# Editing a minibinder against a Bdellovibrio YceI-like protein

The target was a lipid/polyisoprenoid-binding YceI-like domain-containing protein from an unclassified Bdellovibrio; the sequence may represent a single domain.

Target sequence: MKFFAALFITTALSAGAFAQSVTVDVILNPMGDFKAKTGAVTGQALIKGDEVSAENIVVDLRTLKTGVELRDKHTQKHLDTSAFPEAVLVSATGKAGKGKGKIKIKGVEKDIEGTYKVEGKTLQANFKLTLSDFGITDISYMGVGVEDEVTLNVAIPVK

Starting binder, 92 residues: SEELREKMIKEFEKIVKDFEKEIKKVKAKDKKKLAREKLSEVWDVFLEYAEKLGYDNEDEDEDNIPDPEAYKAMLKTSKRLKYLYRYYKRLQ

Backbone model:
């Protein structure tokens, strides 16, 4: 009597894959919050001595997901991703866990400040943005709006 | 449909029931965060209901409520969560 063993072949791969991501924490008015997430992030941070830097980190905004498909559609419209599909960290530098940079969204460049830490081969950064600085305003649906300040949580590889 | 609305309302009831159980167990400093999480769940459930009805046009008047009974149920549930939060906050 022969036992037929089902062999699960797990592709043992992705051991070198980077968990690149952007999460945007959005606070709603008058109630709740949500997260907009994407892994469609390119680019890397560089470490030199006790300083870190990054240039041209690109986020494909068309891939943002909010957990609800209707809200994903609203997000794409408010960001005007058909005309401005990308958010770009033009440049950033950091030292001692504090960073400064310049980000471009909807054709508008703004200075940003935040914090970072390096864990293994990944840099994790936290920055706040003011949506109205980029012309993203008057967001409301059925009496629920969006607070103007959002928080970005970014993970990118380090070289 | 009426079946979709009833499902939505049952999800609201579960969120409230879970909140009552959980808020008794969390530390005072975490009660506000828990309430915000439950309010977020209620809103997400309502949006999923609206999506299933085909309401995906952001050009619609924001004061045009596509299903007044569902919207009222969402508001009632949100008010109940806020009341329960204030109630349990005072008990600490």
């Amino acid at each position: 009597m022969k036992f037929f063993a089902a062999l699960f072949i797990t592709t043992a791969l992705s051991a070198g894959a980077f968990a690149q991501s952007v999460t945007v924490d959005v606070i709603l008015n008058p109630m709740g919050d949500f997260k907009a997430k994407t892994g469609a992030v390119t680019g890397q941070a560089l470490i030199k001595g006790d300083e870190v830097s990054a240039e041209n980190i690109v986020v494909d905004l068309r891939t943002l997901k909010t957990g609800v498909e209707l809200r994903d559609k609203h997000t794409q419209k408010h960001l005007d991703t058909s005309a401005f599909p990308e958010a770009v960290l033009v440049s950033a530098t950091g030292k001692a866990g504090k960073g400064k940079g310049k980000i471009k969204i909807k054709g508008v460049e703004k200075d940003i400040e935040g914090t970072y830490k390096v864990e293994g081969k990944t840099l994790q950064a936290n920055f706040k943005l003011t949506l109205s600085d980029f012309g993203i305003t008057d967001i409301s649906y059925m009496g629920v709006g969006v607070e103007d300040e959002v928080t970005l949580n970014v993970a990118i590889p380090v070289k | 449909s009426e079946e979709l609305r009833e499902k939505m309302i049952k999800e609201f009831e579960k969120i409230v029931k879970d909140f009552e159980k959980e808020i008794k167990k969390v530390k005072a400093k975490d009660k506000k965060k828990l309430a915000r999480e439950k309010l977020s769940e209620v809103w997400d459930v309502f949006l999923e209901y609206a999506e299933k009805l085909g309401y995906d046009n952001e050009d619609e008047d924001e004061d045009n409520i596509p299903d007044p009974e569902a919207y009222k149920a969402m508001l009632k549930t949100s008010k109940r969560l806020k009341y329960l939060y204030r109630y349990y906050k005072r008990l600490q």

The site on the target comprised a strand-and-loop segment from I27 to D33, V68 and the largely charged helix following it, and a loop from S140 to V144. All structures and outcomes below were computed, not measured. Each variant was built on, and compared with, the best design so far, called the reference.

## 1. Variant L47I

In the binder's second helix, L47 rested against target R71 and Y141. With L47I, predicted affinity fell sharply. Isoleucine reached target V68 but lost both original partners, probably because it branches closer to the backbone. The starting design remained the reference.

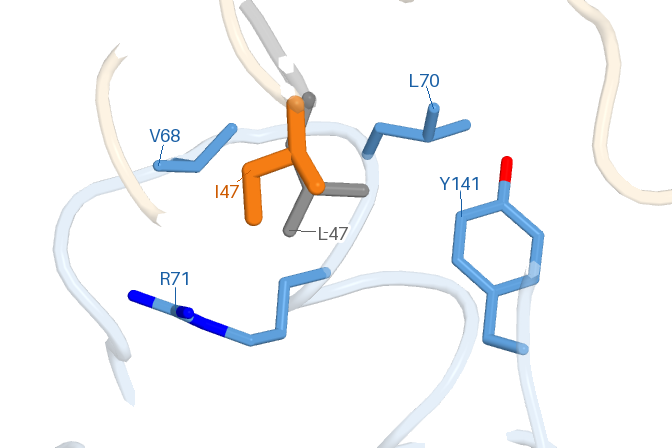
L47I near target V68, R71 and Y141, with the old side chain gray, the new one orange and target residues blue. Only one of the repeated predictions is pictured each time, with dashes for its possible hydrogen bonds; only those that persist from model to model count as bonds in the text.

## 2. Variant R36K, L39W, E58D

Binder R36, in the second helix, hydrogen-bonded to the backbone of target G32 and formed a salt bridge with D33, while nearby L39 grazed target M31 and G32. Loop residue E58 lay against target H74 and hydrogen-bonded to H78.

This variant was expected to bind less avidly than the reference. W39 settled against target M31, but K36 and D58 made only glancing contacts, and binder D56 lost its salt bridge to target K73. The polar losses may have outweighed the added packing.

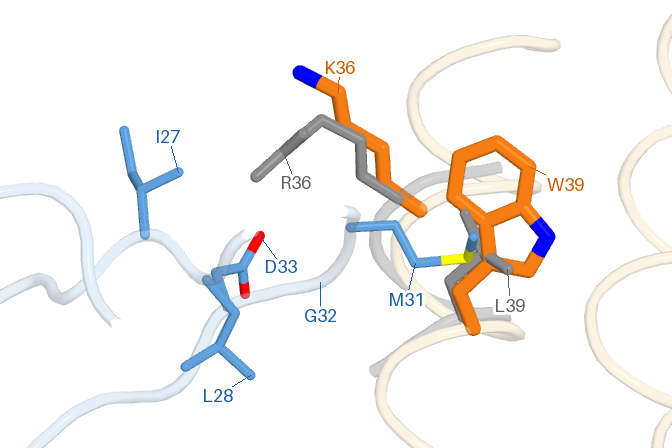
R36K and L39W beside target M31, G32 and D33.

## 3. Variant L47F, E51D, E58I

Binder L47 contacted target R71 and Y141, and E58 the target histidines. E51, in the second helix, touched target L70 and the similarly charged E69. The variant behaved in the model as a severely compromised binder. It could not be placed reliably, so no single edit could be blamed.

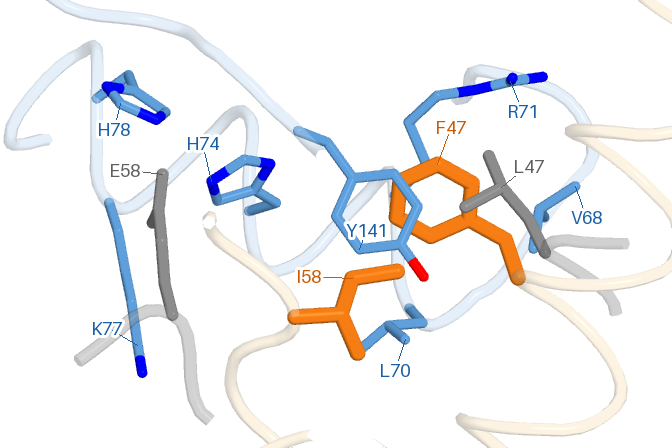
L47F and E58I among target R71, H74, H78 and Y141.

## 4. Variant R36F, S40E, Y55W

Binder R36 engaged target G32 and D33, and S40, a helical turn away, hydrogen-bonded to the backbone and side chain of D33. Loop residue Y55 brushed target L70 and Y141. With these edits, predicted affinity dropped steeply, and the binding mode became uncertain. Removing a positive charge and adding a negative one near target D33 may have contributed.

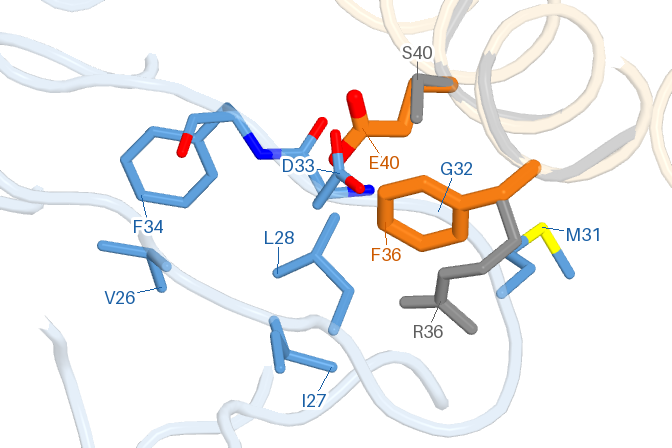
R36F and S40E, laid onto the earlier design's pose, near target G32, D33 and F34.

## 5. Variant R36F, D56W, K82W

Binder R36 and loop residue D56 formed salt bridges with target D33 and K73, respectively; K82, in the third helix, skimmed target P30. The variant was expected to bind far less avidly than the reference. No dependable complex emerged, perhaps because aromatic rings could replace neither charge pair.

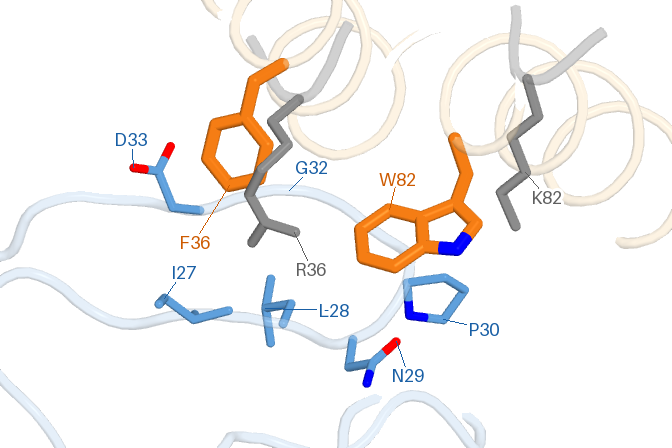
R36F and K82W near target P30, G32 and D33.

## 6. Variant S40H, E58H, E62Y

Binder S40 and E58 hydrogen-bonded to target D33 and H78, respectively, while loop residue E62 lightly touched target S140 and M142. The variant was modelled as a much poorer binder. Its placement was uncertain, and the effects of the three new rings could not be separated.

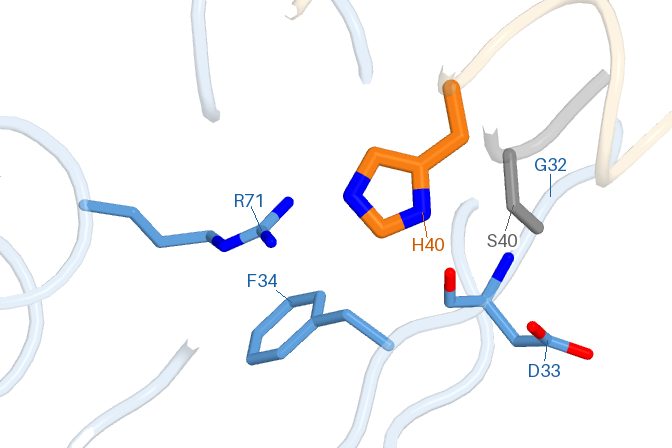
S40H beside target G32, D33 and F34.

## 7. Variant L47W

Binder L47, lying against target R71 and Y141, became tryptophan. Predicted affinity fell greatly, and the model found no convincing arrangement. Together with L47I, this suggested that the position required a particular shape as well as hydrophobicity.

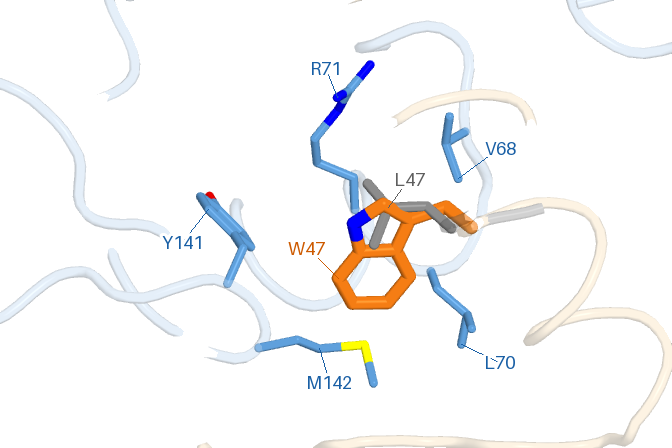
L47W among target V68, R71 and Y141.

## 8. Variant D44W

Binder D44, in the second helix, touched target V68 and formed a salt bridge with R71. The binder with D44W was expected to bind much less avidly than the reference. It lacked a reliable docking position, plausibly because a bulky neutral ring had replaced the arginine's compact charge partner.

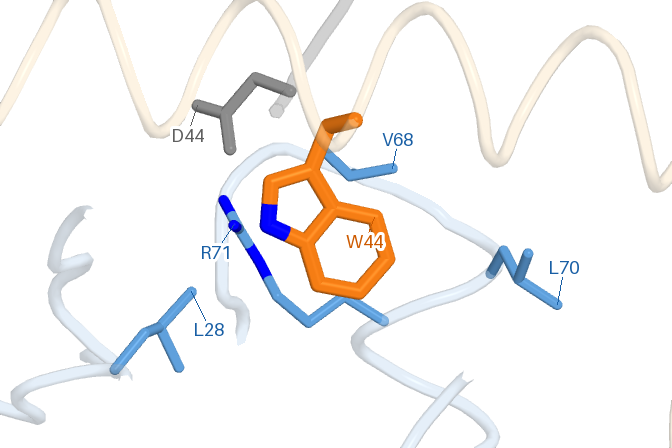
D44W near target L28, V68 and R71.

## 9. Variant D44K, L47E, E51P

Along the second helix, binder D44 paired with target R71, L47 met R71 and Y141, and E51 met E69 and L70. The variant behaved as a badly compromised binder in the prediction, with no settled orientation. Each edit offered a possible cause: lysine could repel target R71, glutamate charged a hydrophobic position, and proline tends to break helices.

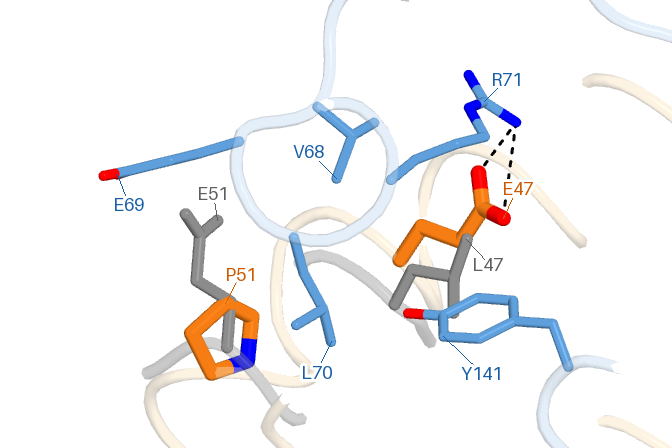
L47E and E51P near target E69, L70, R71 and Y141.

## 10. Variant N57Q

Binder loop residue N57 had no consistent target partner. With N57Q, predicted affinity fell. Glutamine lay against target K73 and H74 and hydrogen-bonded to the K73 backbone, but neighboring binder D56 lost its salt bridge to K73. The new contacts apparently did not repay that loss.

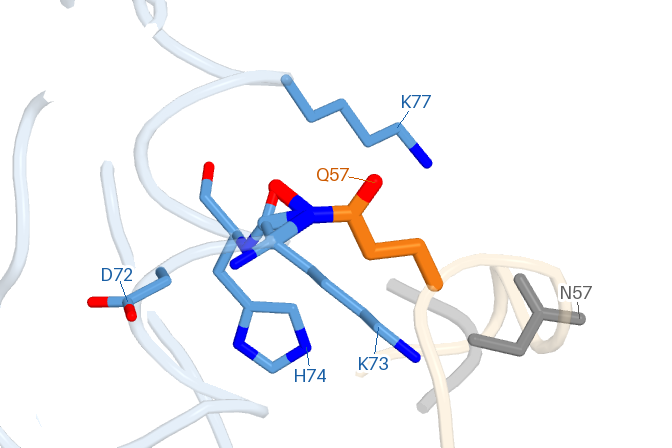
N57Q beside target K73, H74 and K77.

## 11. Variant F46Y, E51D, E58S

Binder F46, in the second helix, leaned on target M142; E51 touched target E69 and L70, and E58 met H74 and H78. The variant was expected to bind less avidly than the reference.

Y46 kept target M142 and D51 kept L70, still near E69, but S58 disengaged. Binder L47 and Y55 gained packing, whereas W43 lost target Y141 and D56 lost its K73 salt bridge. These losses may have dominated, although no edit was isolated.

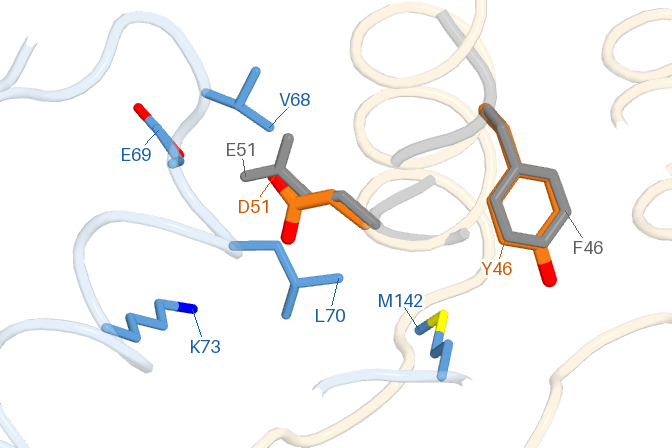
E51D and F46Y near target E69, L70 and M142.

## 12. Variant D44V, N57E, Y71T

Binder D44 contacted target V68 and R71, while N57 had no steady partner. Binder Y71, in the third helix, lay against target M142 and hydrogen-bonded to its backbone. The variant was modelled as a weaker binder.

V44 retained target V68 without the R71 salt bridge, T71 scarcely reached M142, and E57 stayed unengaged. Binder E48 also lost target V68. The missing polar bonds were a plausible cause.

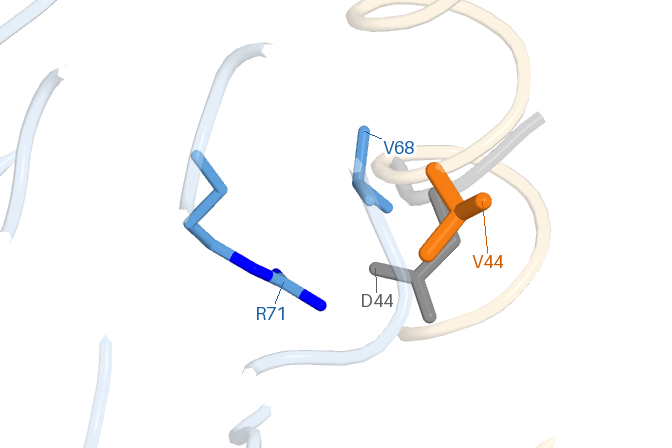
D44V beside target V68 and R71.

## 13. Variant E62D

Binder loop residue E62 only brushed target S140 and M142. With E62D, predicted affinity stayed about where it was. Aspartate grazed target Y141, and binder L47 picked up V68. This peripheral position seemed to tolerate a shorter acid, but the edit was not carried forward.

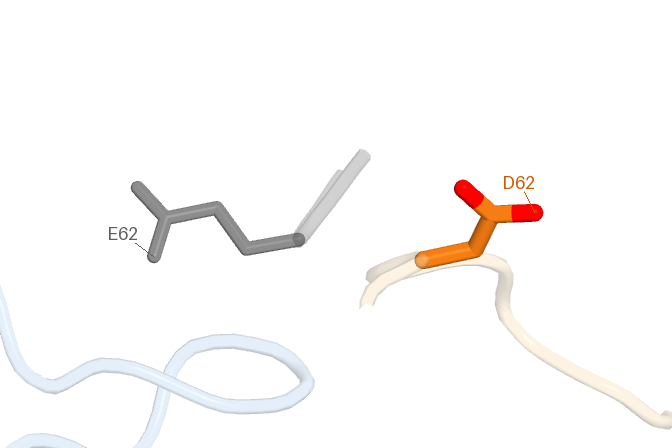
E62D, with the old binder laid onto the new pose and no target residue close enough to be drawn.

## 14. Variant W43Q

Binder W43, in the second helix, nestled against target L28, Y141 and V144. The binder with W43Q was expected to bind far less avidly than the reference. Its position on the target became uncertain, probably because a smaller polar side chain could not cover this hydrophobic patch.

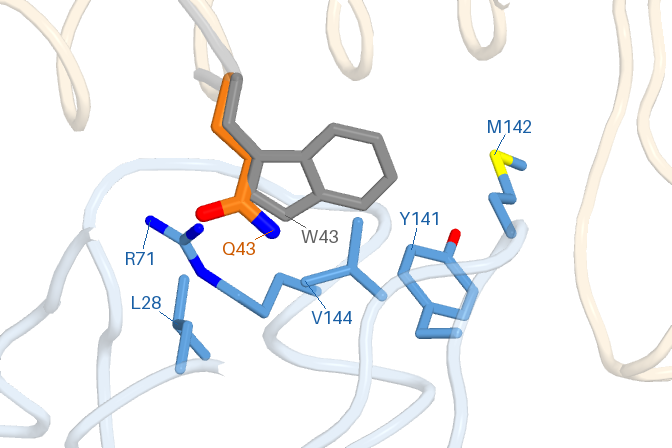
W43Q among target L28, Y141 and V144.

## 15. Variant S40N

Binder S40 hydrogen-bonded to both the backbone and side chain of target D33. Variant S40N behaved in the model as a greatly compromised binder.

Asparagine kept those bonds and added packing against D33, and binder L47 and Y55 gained contacts. However, binder R36 lost its bond to target G32, and W43 lost target Y141. The larger residue may have shifted the helix, though the contacts did not fully explain so large a decline.

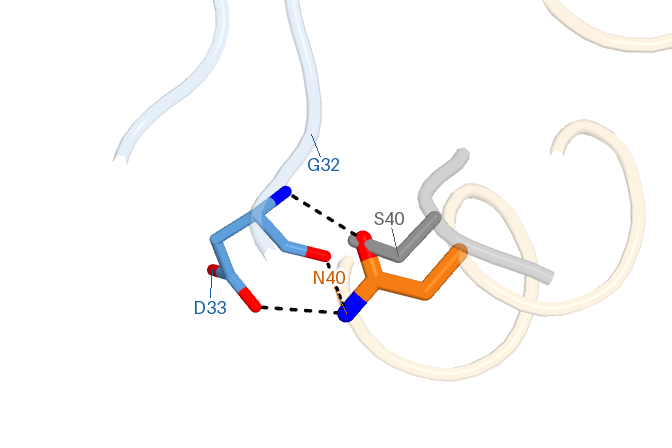
S40N beside target G32 and D33.

## 16. Variant Y55F, D56E, L75K

In the binder loop, Y55 grazed target L70 and Y141, and D56 paired with target K73. L75, in the third helix, had no steady partner. With these edits, predicted affinity rose, and the variant became the reference.

The F55 backbone hydrogen-bonded to target Y141. E56 kept the K73 salt bridge, reached target L70 and bonded through its backbone to H74, while K75 brushed target M142. Binder L47 gained target V68, although E48 lost it and P66 lost M142. A better-seated loop was a plausible explanation, but no edit could be credited alone.

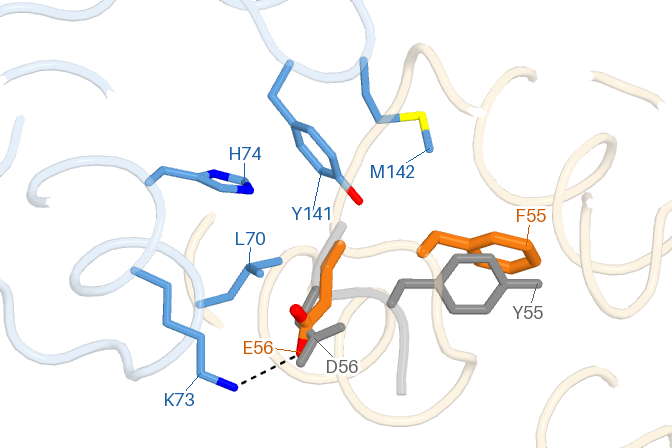
D56E and Y55F among target L70, K73, H74 and Y141.

## 17. Variant S40K, M74E, L81F

In the new reference, binder S40 touched target G32 and bonded to the D33 backbone. In the third helix, M74 had no consistent partner and L81 rested on target M31. The variant was expected to bind much less avidly, and no trustworthy complex was found. Crowding at position 40 would fit the earlier variants there, though the other edits may have contributed.

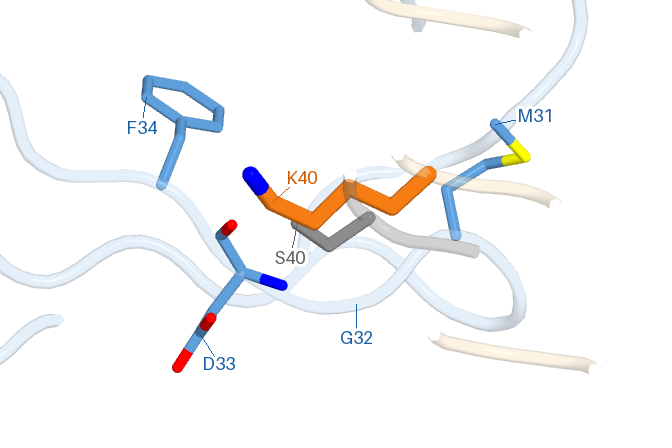
S40K near target M31, G32 and D33.

## 18. Variant E51D

Binder E51 now formed a salt bridge with target K73 while touching L70 and the similarly charged E69. Variant E51D was modelled as an improved binder and became the reference.

Aspartate kept target L70 and K73 and, though still near E69, no longer pressed against it. Binder E56 gained a salt bridge to target K77, and K82 reached target G143. Shortening the acid may have eased repulsion. In variants 3 and 11, companion edits or the different loop may have hidden any benefit.

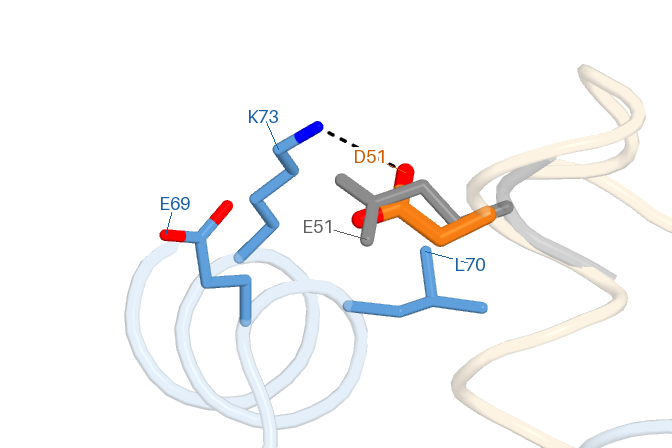
E51D beside target E69, L70 and K73.

## What this target wants from a binder

The best design carried E51D, Y55F, D56E and L75K. It was predicted to bind far better than the start, with a confidently modelled interface.

Final sequence: SEELREKMIKEFEKIVKDFEKEIKKVKAKDKKKLAREKLSEVWDVFLEYADKLGFENEDEDEDNIPDPEAYKAMKKTSKRLKYLYRYYKRLQ

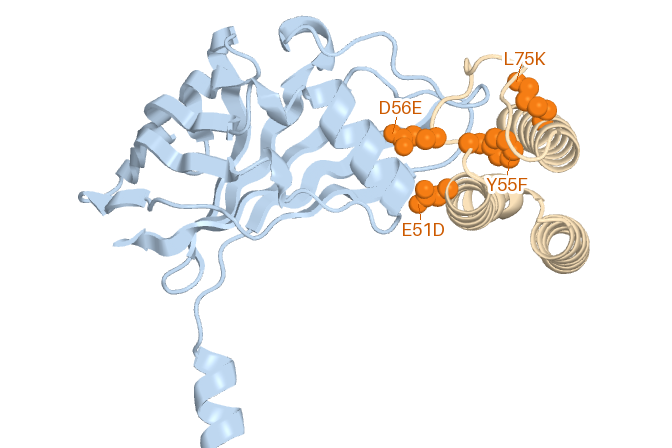
The final complex, with the target pale blue, the binder pale orange and side chains that differ from the start as orange spheres.

The predictions favored a hydrophobic center on the binder's second helix: a large aromatic, W43, against target L28, Y141 and V144, and leucine at 47 against target V68, R71 and Y141. Near target G32 and D33, they favored a small hydrogen-bonding serine at binder position 40, with R36 retained alongside.

Facing the target helix, they favored acids: binder D44 for target R71, the short D51 for K73, and E56 for K77. The binder loop also contacted target Y141 through F55 and E58, while F46 and K75 met target M142, although these contributions were not isolated.

The predictions argued against enlarging binder position 40, reshaping L47, replacing W43 with a smaller polar residue, putting neutral bulk at 44, and gaining contacts at the cost of a salt bridge to target K73.